User: The target is a peptidase C39-like domain-containing protein from Clostridia.

Target sequence: MILALAAVARNISIAAADKNDWGDDMNKIIEIPFPIPFYTQRVTEASWEKDGFSDFEEGLNWEMRGCGIASLRMILDAFLQQEGKPACEGQGEMIHKGLLQEAYKPGVGWIHQGLAKMAAEYGLLGIAHREKNAQDIAMEILEGRPCIISISPRFAGGKLDENGNPYGKGGHLVVAYGCEVDGEGKPLAFLVHHPSCFLEYNWPAHWASLAEVEASFSGNYIVFEKAEK

Starting nanobody, numbered sequentially along the chain: EVQLVESGGGLVQPGGSLRLSCAASGFTSSEYYDSWVRQAPGKGLEWIGRISDVGDTRYNPSLQSLVTISRDNSKNTLYLQMNSLRAEDTATYYCARIWFGDPGMEYWGQGTTVTVSS

Structure prediction before any mutation:
């Protein structure tokens, strides 16, 4: 009884001290205060059936379009774990749910509002935003909301291809859940989970610089928070 | 202005080989994953395999021993090599360039027909 109260008081003191330990011009790292699991898009002979695909061929076909579902599942399971609830369905079953709800449209891809609405079944409020910038992502994270952000794969925006043409923005969905800010609250870098169907491009807990994010970010993101009753 | 054009189809005898080409044009600033897909008469689409912009490939396991996907970046062209062709390989063959779902871009060629017959 007494030891539990001391532990709570110590935790409160640590949080308060963190707010007052450093000067106005110090950089600091802000993260969502609970773990977010990492899920690859890659489908294997060992994974396709438990992920809910009809066969391995379906899994191989869909893995390259799985970034929205992989990112959604990472966020869903982070919140479900905080509530002591079972994990959400596997990648194949979640893709099938998205298809039935028309959250994926051929020729268009994943509809952000569609992905956001899928979270309601799991007790989350998801909201899609457009025409945003890197400061907006940082503000969401500072307020405790993880995001699915739309970026050029591997943060390659603005880099030149072999013909001298710059890569564009958007096209890949990843989870942003931390940022480094300067003493004025301006973002310097973002902490993301970058899923992929290619093993070498699965980047859990990856730091992307502000310059990389600005060059790669489409302006579109989905934020998530626990739904209130 | 964006196009994927398949070529190289035609009549081939059982046991023969054929190389299909997919020429891409009009793409200016994209990252992509390319696929080959086929459709036999009266049947649904069958995924053959894909190749990434850095050359990583994945194949339909039932076709893996019969096909090879490759690309020539200098020609902006990808290839499907098919060997030991059988009558059941008669189909229209498509290439597709698929972008991840935001903004979604899924481009398909018009297809090239392969007929395997004696």
């Amino acid at each position: 009884m007494i030891l539990a109260l001391a532990a709570v008081a110590r935790n409160i003191s640590i949080a308060a001290a963190d707010k007052n330990d450093w000067g106005d011009d110090m950089n600091k790292i802000i993260e969502i205060p609970f773990p977010i699991p990492f899920y690859t898009q890659r489908v294997t002979e060992a994974s396709w059936e438990k992920d809910g695909f009809s066969d391995f061929e379906e899994g191989l076909n869909w893995e390259m379009r799985g970034c929205g579902i992989a990112s959604l599942r990472m966020i869903l399971d982070a919140f479900l774990q905080q509530e002591g609830k079972p994990a959400c369905e596997g990648q194949g079953e979640m893709i099938h749910k998205g298809l039935l709800q028309e959250a994926y449209k051929p020729g268009v891809g994943w509809i952000h509002q569609g992905l956001a609405k899928m979270a309601a079944e799991y007790g989350l409020l998801g909201i899609a935003h457009r025409e945003k910038n890197a400061q907006d992502i940082a503000m969401e994270i500072l307020e405790g909301r993880p995001c699915i952000i739309s970026i050029s794969p591997r943060f390659a925006g603005g880099k030149l291809d072999e013909n001298g043409n710059p890569y564009g923005k958007g096209g890949h969905l990843v989870v942003a859940y931390g940022c480094e800010v300067d003493g004025e609250g301006k973002p310097l870098a973002f902490l993301v989970h970058h899923p992929s169907c290619f093993l070498e491009y699965n980047w859990p807990a990856h730091w992307a610089s502000l310059a990389e994010v600005e060059a790669s970010f489409s302006g579109n993101y989905i934020v998530f928070e626990k739904a209130e009753k | 202005e964006v196009q994927l054009v398949e070529s190289g189809g035609g009549l081939v005898q059982p046991g023969g080989s054929l190389r299909l080409s997919c020429a891409a044009s009009g793409f200016t600033s994209s990252e992509y994953y390319d696929s080959w897909v086929r459709q036999a008469p009266g049947k649904g689409l069958e995924w053959i395999g894909r190749i990434s912009d850095v050359g990583d490939t994945r194949y339909n396991p039932s076709l893996q021993s019969l096909v090879t996907i490759s690309r020539d970046n200098s020609k902006n062209t990808l290839y499907l090599q098919m060997n030991s062709l059988r009558a059941e390989d008669t189909a229209t063959y498509y290439c597709a360039r698929i972008w991840f779902g935001d903004p979604g871009m899924e481009y398909w060629g018009q297809g090239t027909t392969v007929t395997v017959s004696s």

Advisor: All structures here are modeled, so every effect on binding is a prediction rather than a measurement.

User: The first step makes two swaps in the nanobody, T28→I/D102→S. What happens?

Advisor: The pair is disfavored by the calculation, and the starting design remains the baseline. Position 28 in CDR1 has no lasting contact with the target as either residue. In CDR3, D102 hydrogen-bonds to the target's H112 and S150. Serine loses the S150 bond but still engages H112, bonds to the backbone of W110 and rests against L173, while nearby CDR3 glycines gain backbone bonds. These contacts don't readily explain the decline, and neither swap can be blamed alone.

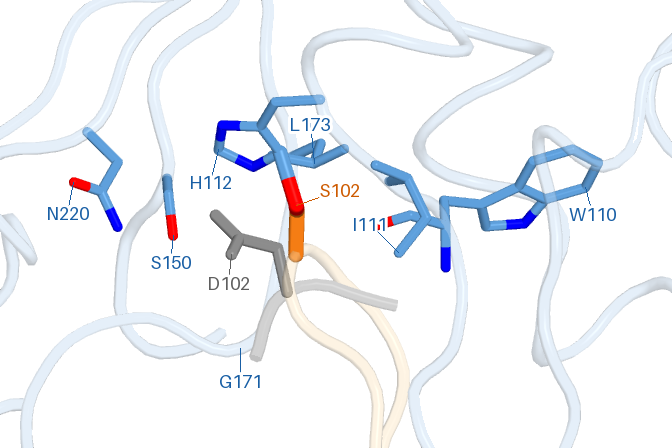
D102→S, with the old side chain in gray, the new one in orange and target residues, including W110, H112, S150 and L173, in blue. Dashes in these pictures mark polar contacts in a single prediction; a bond that most other predictions lack is treated as absent in the text.

User: What about W99→L, also in CDR3?

Advisor: Predicted affinity is about the same, so the baseline keeps W99. The tryptophan lies against the target's G170 and G171, whereas leucine finds no regular partner. That suggests the ring's contact with this loop contributes little.

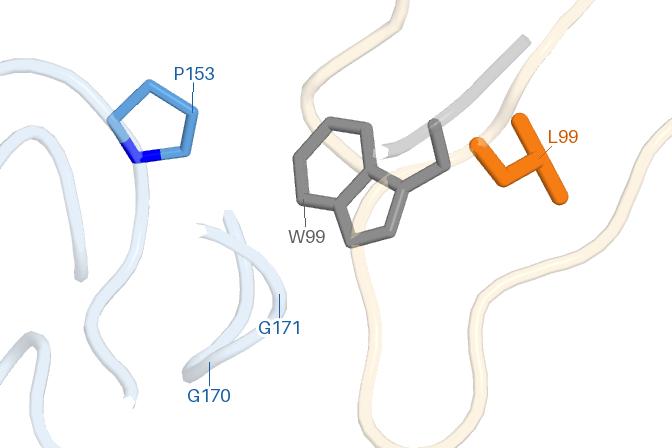
W99→L beside the target's P153, G170 and G171.

User: How does R58→Y in CDR2 fare?

Advisor: The nanobody is far less likely to bind, by the model, and R58 stays. Arginine forms a salt bridge with the target's E63 and a hydrogen bond to the backbone of V43, despite lying against the similarly charged R42. With tyrosine, the model cannot place the nanobody reliably, so there are no new contacts to compare. Losing the charge that pairs with E63 is a plausible cause.

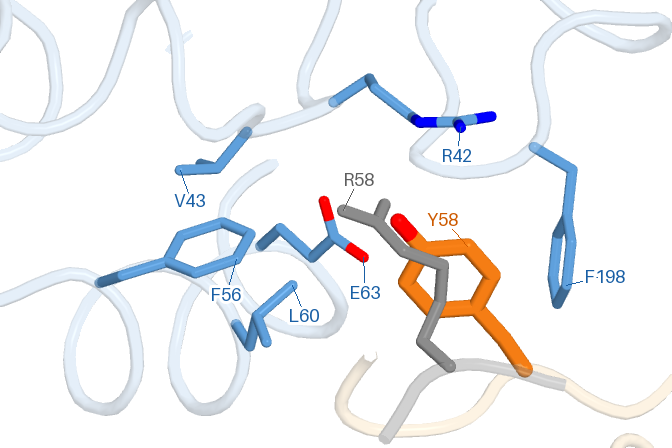
R58→Y with target residues including R42, V43, L60 and E63.

User: And E31→N in CDR1?

Advisor: Predicted affinity rises sharply, making this the new baseline. Glutamate has a salt bridge to the target's R154, a hydrogen bond to S152 and contact with P153 and Y167. The shorter, neutral asparagine instead bonds to the backbone of the target's G170. Next door, the nanobody's S30 gains hydrogen bonds to D161 and the backbone of N165 on the target. The benefit may come from CDR1 settling into a better position, outweighing the lost salt bridge.

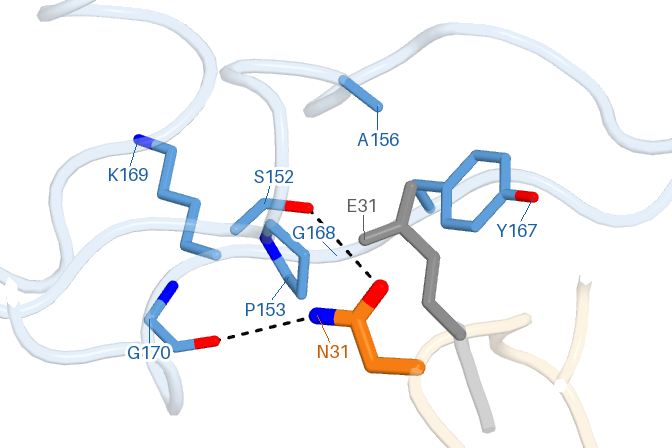
E31→N among target residues including S152, P153, Y167 and G170.

User: With N31 in place, what does D53→S/V54→S do?

Advisor: The calculation favors it, and both CDR2 swaps join the baseline. D53 pairs with the target's R154 and hydrogen-bonds to Y167, while V54 only grazes R154, F198 and Y201. Neither serine holds a persistent contact, and the nanobody also loses hydrogen bonds at S30, N31 and D102. The contacts don't account for the gain, and the credit cannot be divided between the swaps.

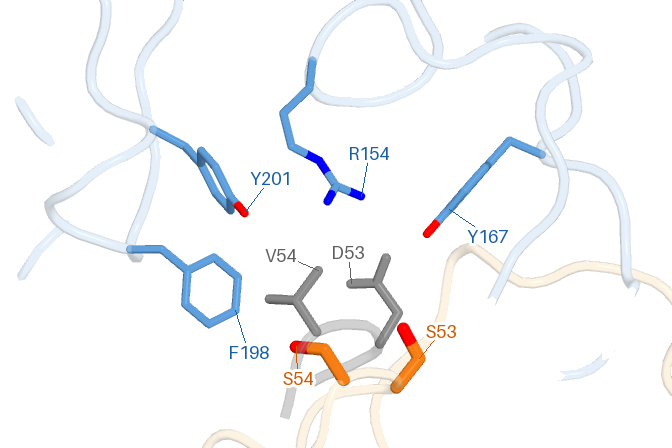
D53→S/V54→S with the target's R154, Y167, F198 and Y201.

User: What comes of R50→G in CDR2?

Advisor: Predicted affinity falls steeply, so the swap is dropped. R50 sits near the target's positive R42, but it makes a salt bridge with E63 and leans on M64. Glycine, having no side chain, hardly reaches M64. The nanobody shifts, gaining contacts at N31 while its Y33 loses a hydrogen bond to the target's R65 and its W47 loses packing against E57. The arginine probably helps set the orientation of the whole binder.

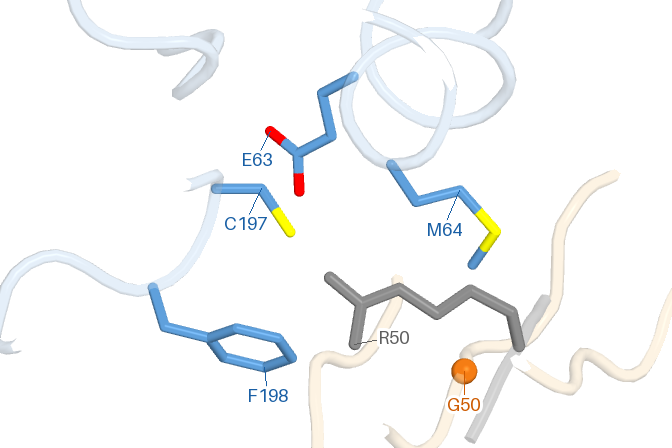
R50→G near the target's E63, M64, C197 and F198.

User: How about S30→V in CDR1?

Advisor: By the model, this variant is less likely to bind, and serine is retained. Both residues sit against the target's D161 and Y167, so the contacts show no clear cause. One possibility is that a small hydroxyl group suits the edge of an aspartate better than a branched, nonpolar side chain does.

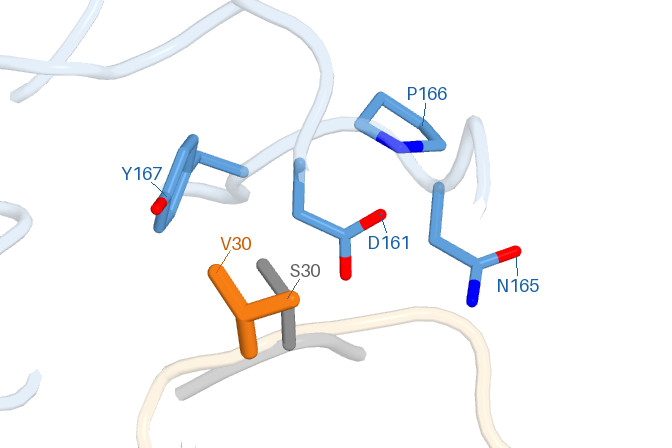
S30→V alongside the target's D161, N165, P166 and Y167.

User: What is the effect of E106→S in CDR3?

Advisor: It is strongly disfavored by the calculation, leaving the baseline as it is. Both residues touch the target's G107 and bond to it backbone to backbone, but glutamate also uses its side chain to hydrogen-bond to that backbone. Serine loses this link, and the nanobody's N31 comes away from the target's P153. Glutamate's reach or charge may matter, though the visible changes are modest for so large a drop.

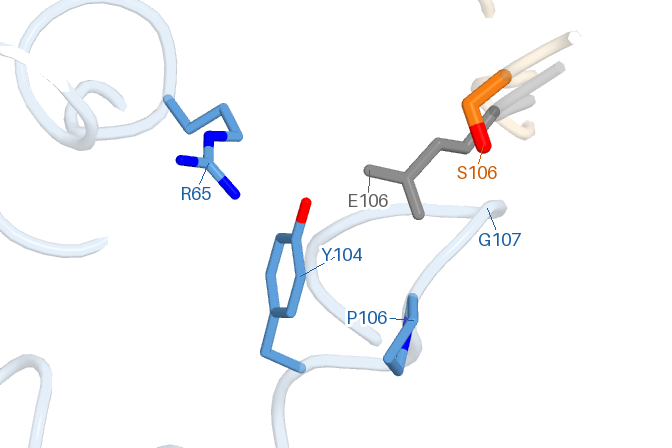
E106→S with the target's R65, Y104, P106 and G107.

User: Suppose the step is Y33→M/D102→S?

Advisor: There is a large fall in predicted affinity, and neither swap is kept. In CDR1, Y33 rests on the target's M64 and R65 and hydrogen-bonds to R65. Methionine touches M64 and F198 but gives up R65. In this baseline, D102 hydrogen-bonds to the target's S150, S218 and N220, whereas serine merely brushes K169, S218 and N220. Polar contacts disappear at both sites, so either swap or both could be responsible.

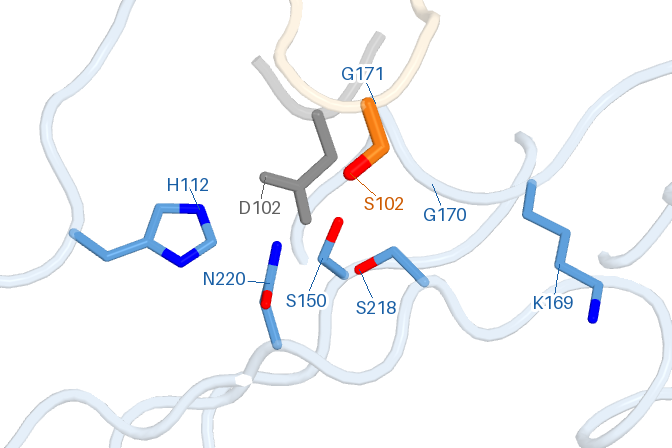
D102→S amid target residues including S150, K169, S218 and N220.

User: Back in CDR2, what does R50→P give?

Advisor: The model makes binding much less likely, so R50 remains. Proline contacts the target's M64 and F198 but cannot pair with E63. The nanobody again moves, with its S30 leaving the target's D161 and Y167 and its Y33 trading a bond to R65 for one to H172. Taken with the glycine result, this suggests that touching M64 is not enough and that the long, positive side chain matters. Proline may also strain the backbone.

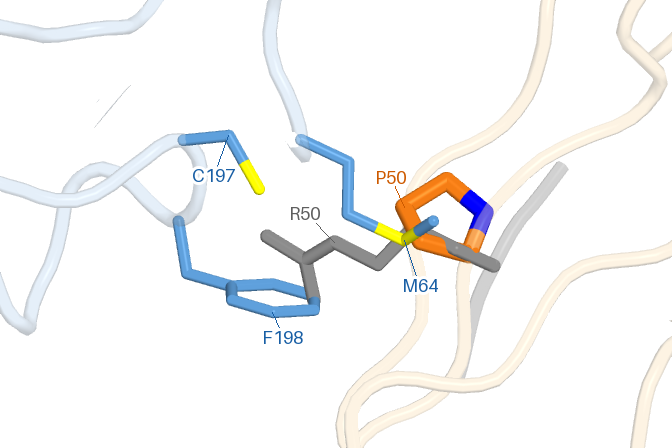
R50→P near the target's M64, C197 and F198, with the old binder laid onto the new pose.

User: And Y33→L by itself?

Advisor: The calculation heavily disfavors it, and tyrosine stays. Like methionine, leucine lies against the target's M64 and F198 and loses both the packing and the hydrogen bond with R65. Contacts gained by the nanobody's N31, W47 and I98 do not make up for that. This step isolates position 33 and suggests that hydrophobic bulk alone cannot replace tyrosine's ring and hydroxyl.

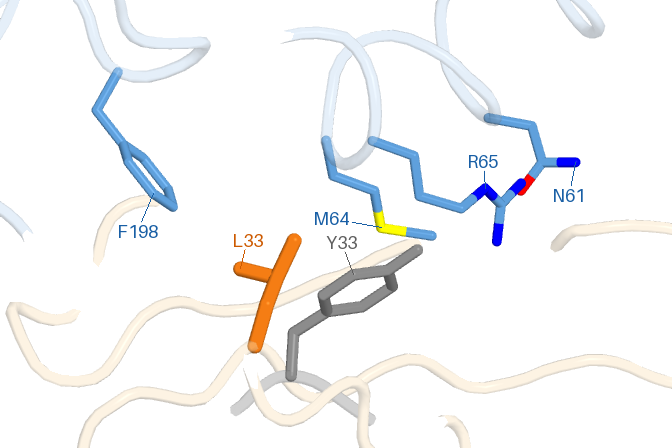
Y33→L beside the target's N61, M64, R65 and F198.

User: What happens with S29→R in CDR1?

Advisor: Predicted affinity rises, and R29 enters the baseline. Serine has no stable contact here, and arginine only skims the target's N165 and P166. More changes next to it: the nanobody's S30 gains contact with the target's N165 and a backbone bond with P166, and N31 settles against Y167, although F100 loses contact with the target's G171. The benefit may therefore be indirect, arising from how the loop sits.

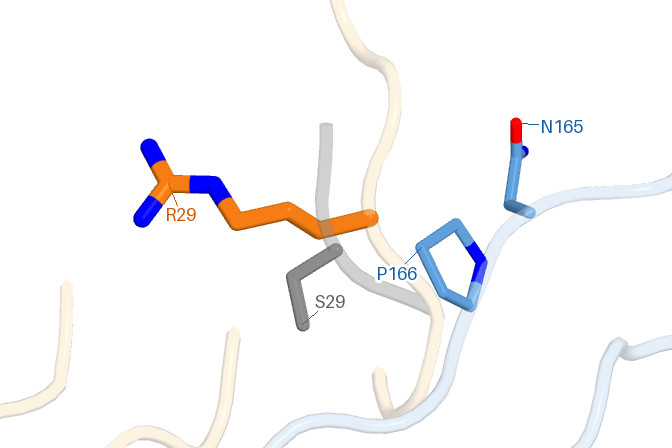
S29→R next to the target's N165 and P166.

User: How does S52→I/R58→N in CDR2 compare?

Advisor: This design is far less likely to bind, by the model, and is set aside. Position 52 contacts the target's M64 and F198 as either residue. Asparagine at 58 loses the salt bridge to E63 and the bond to V43's backbone, leaving only faint contact with L60 and E63, and the nanobody changes position. The earlier tyrosine result makes the loss of R58 the likelier cause, but isoleucine could contribute.

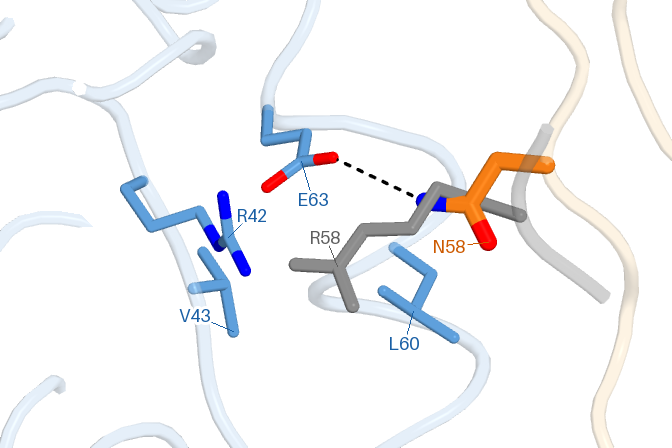
R58→N with the target's R42, V43, L60 and E63.

User: What about R29→F in CDR1?

Advisor: Predicted affinity falls a long way, so the baseline keeps R29. Phenylalanine, like arginine, makes only glancing contact with the target's N165 and P166. The nanobody's S30 exchanges packing against N165 for a bond to its backbone, and R58 loses contact with the target's L60. These small changes don't explain the size of the fall. A charged side chain may simply suit this peripheral position better than a hydrophobic ring.

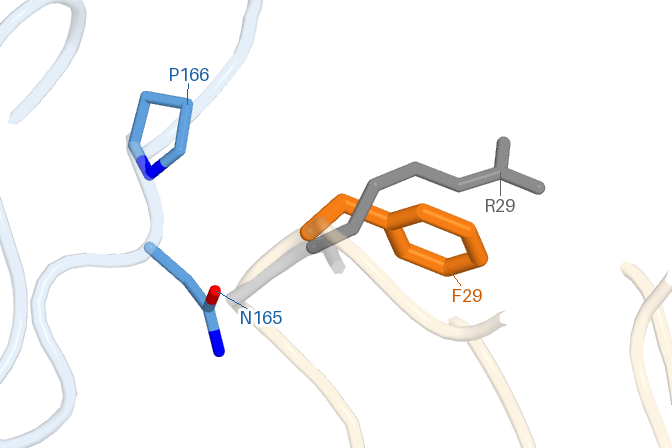
R29→F next to the target's N165 and P166.

User: Which design ranks highest overall?

Advisor: The one carrying S29→R/E31→N/D53→S/V54→S. The calculation strongly favors it over the start, and its interface is modeled with confidence.

Its sequence is: EVQLVESGGGLVQPGGSLRLSCAASGFTRSNYYDSWVRQAPGKGLEWIGRISSSGDTRYNPSLQSLVTISRDNSKNTLYLQMNSLRAEDTATYYCARIWFGDPGMEYWGQGTTVTVSS

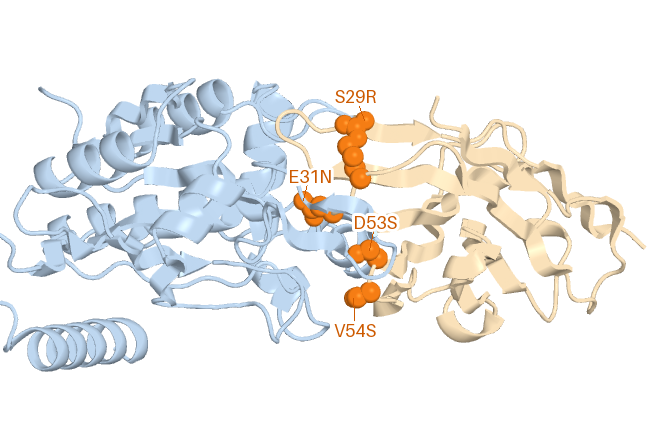
The whole final complex, with the target in pale blue, the nanobody in pale orange and the side chains that differ from the start as orange spheres.

User: So what does this target want from a binder?

Advisor: The predictions favor arginines at nanobody positions 50 and 58, both pairing with the target's E63, and a tyrosine at 33 that covers M64 and bonds to R65. In CDR3, they favor glutamate at 106 beside the target's G107, and probably aspartate at 102 facing S150, S218 and N220, although that position is never changed alone. The nanobody's W47 and P61 lie against the target helix around E57 and L60, and its F100 against M64 and R65, but no swap tests them.

Near the target's D161 to Y167 stretch, the predictions prefer a polar CDR1, with arginine at 29, serine at 30 and asparagine rather than glutamate at 31. Serines at 53 and 54 are favored as a pair, and position 99 accepts leucine as well as tryptophan. The changes to avoid, by the model, are removing either CDR2 arginine, replacing Y33 with an aliphatic residue, shortening E106 to serine, and putting hydrophobic side chains at 29 or 30.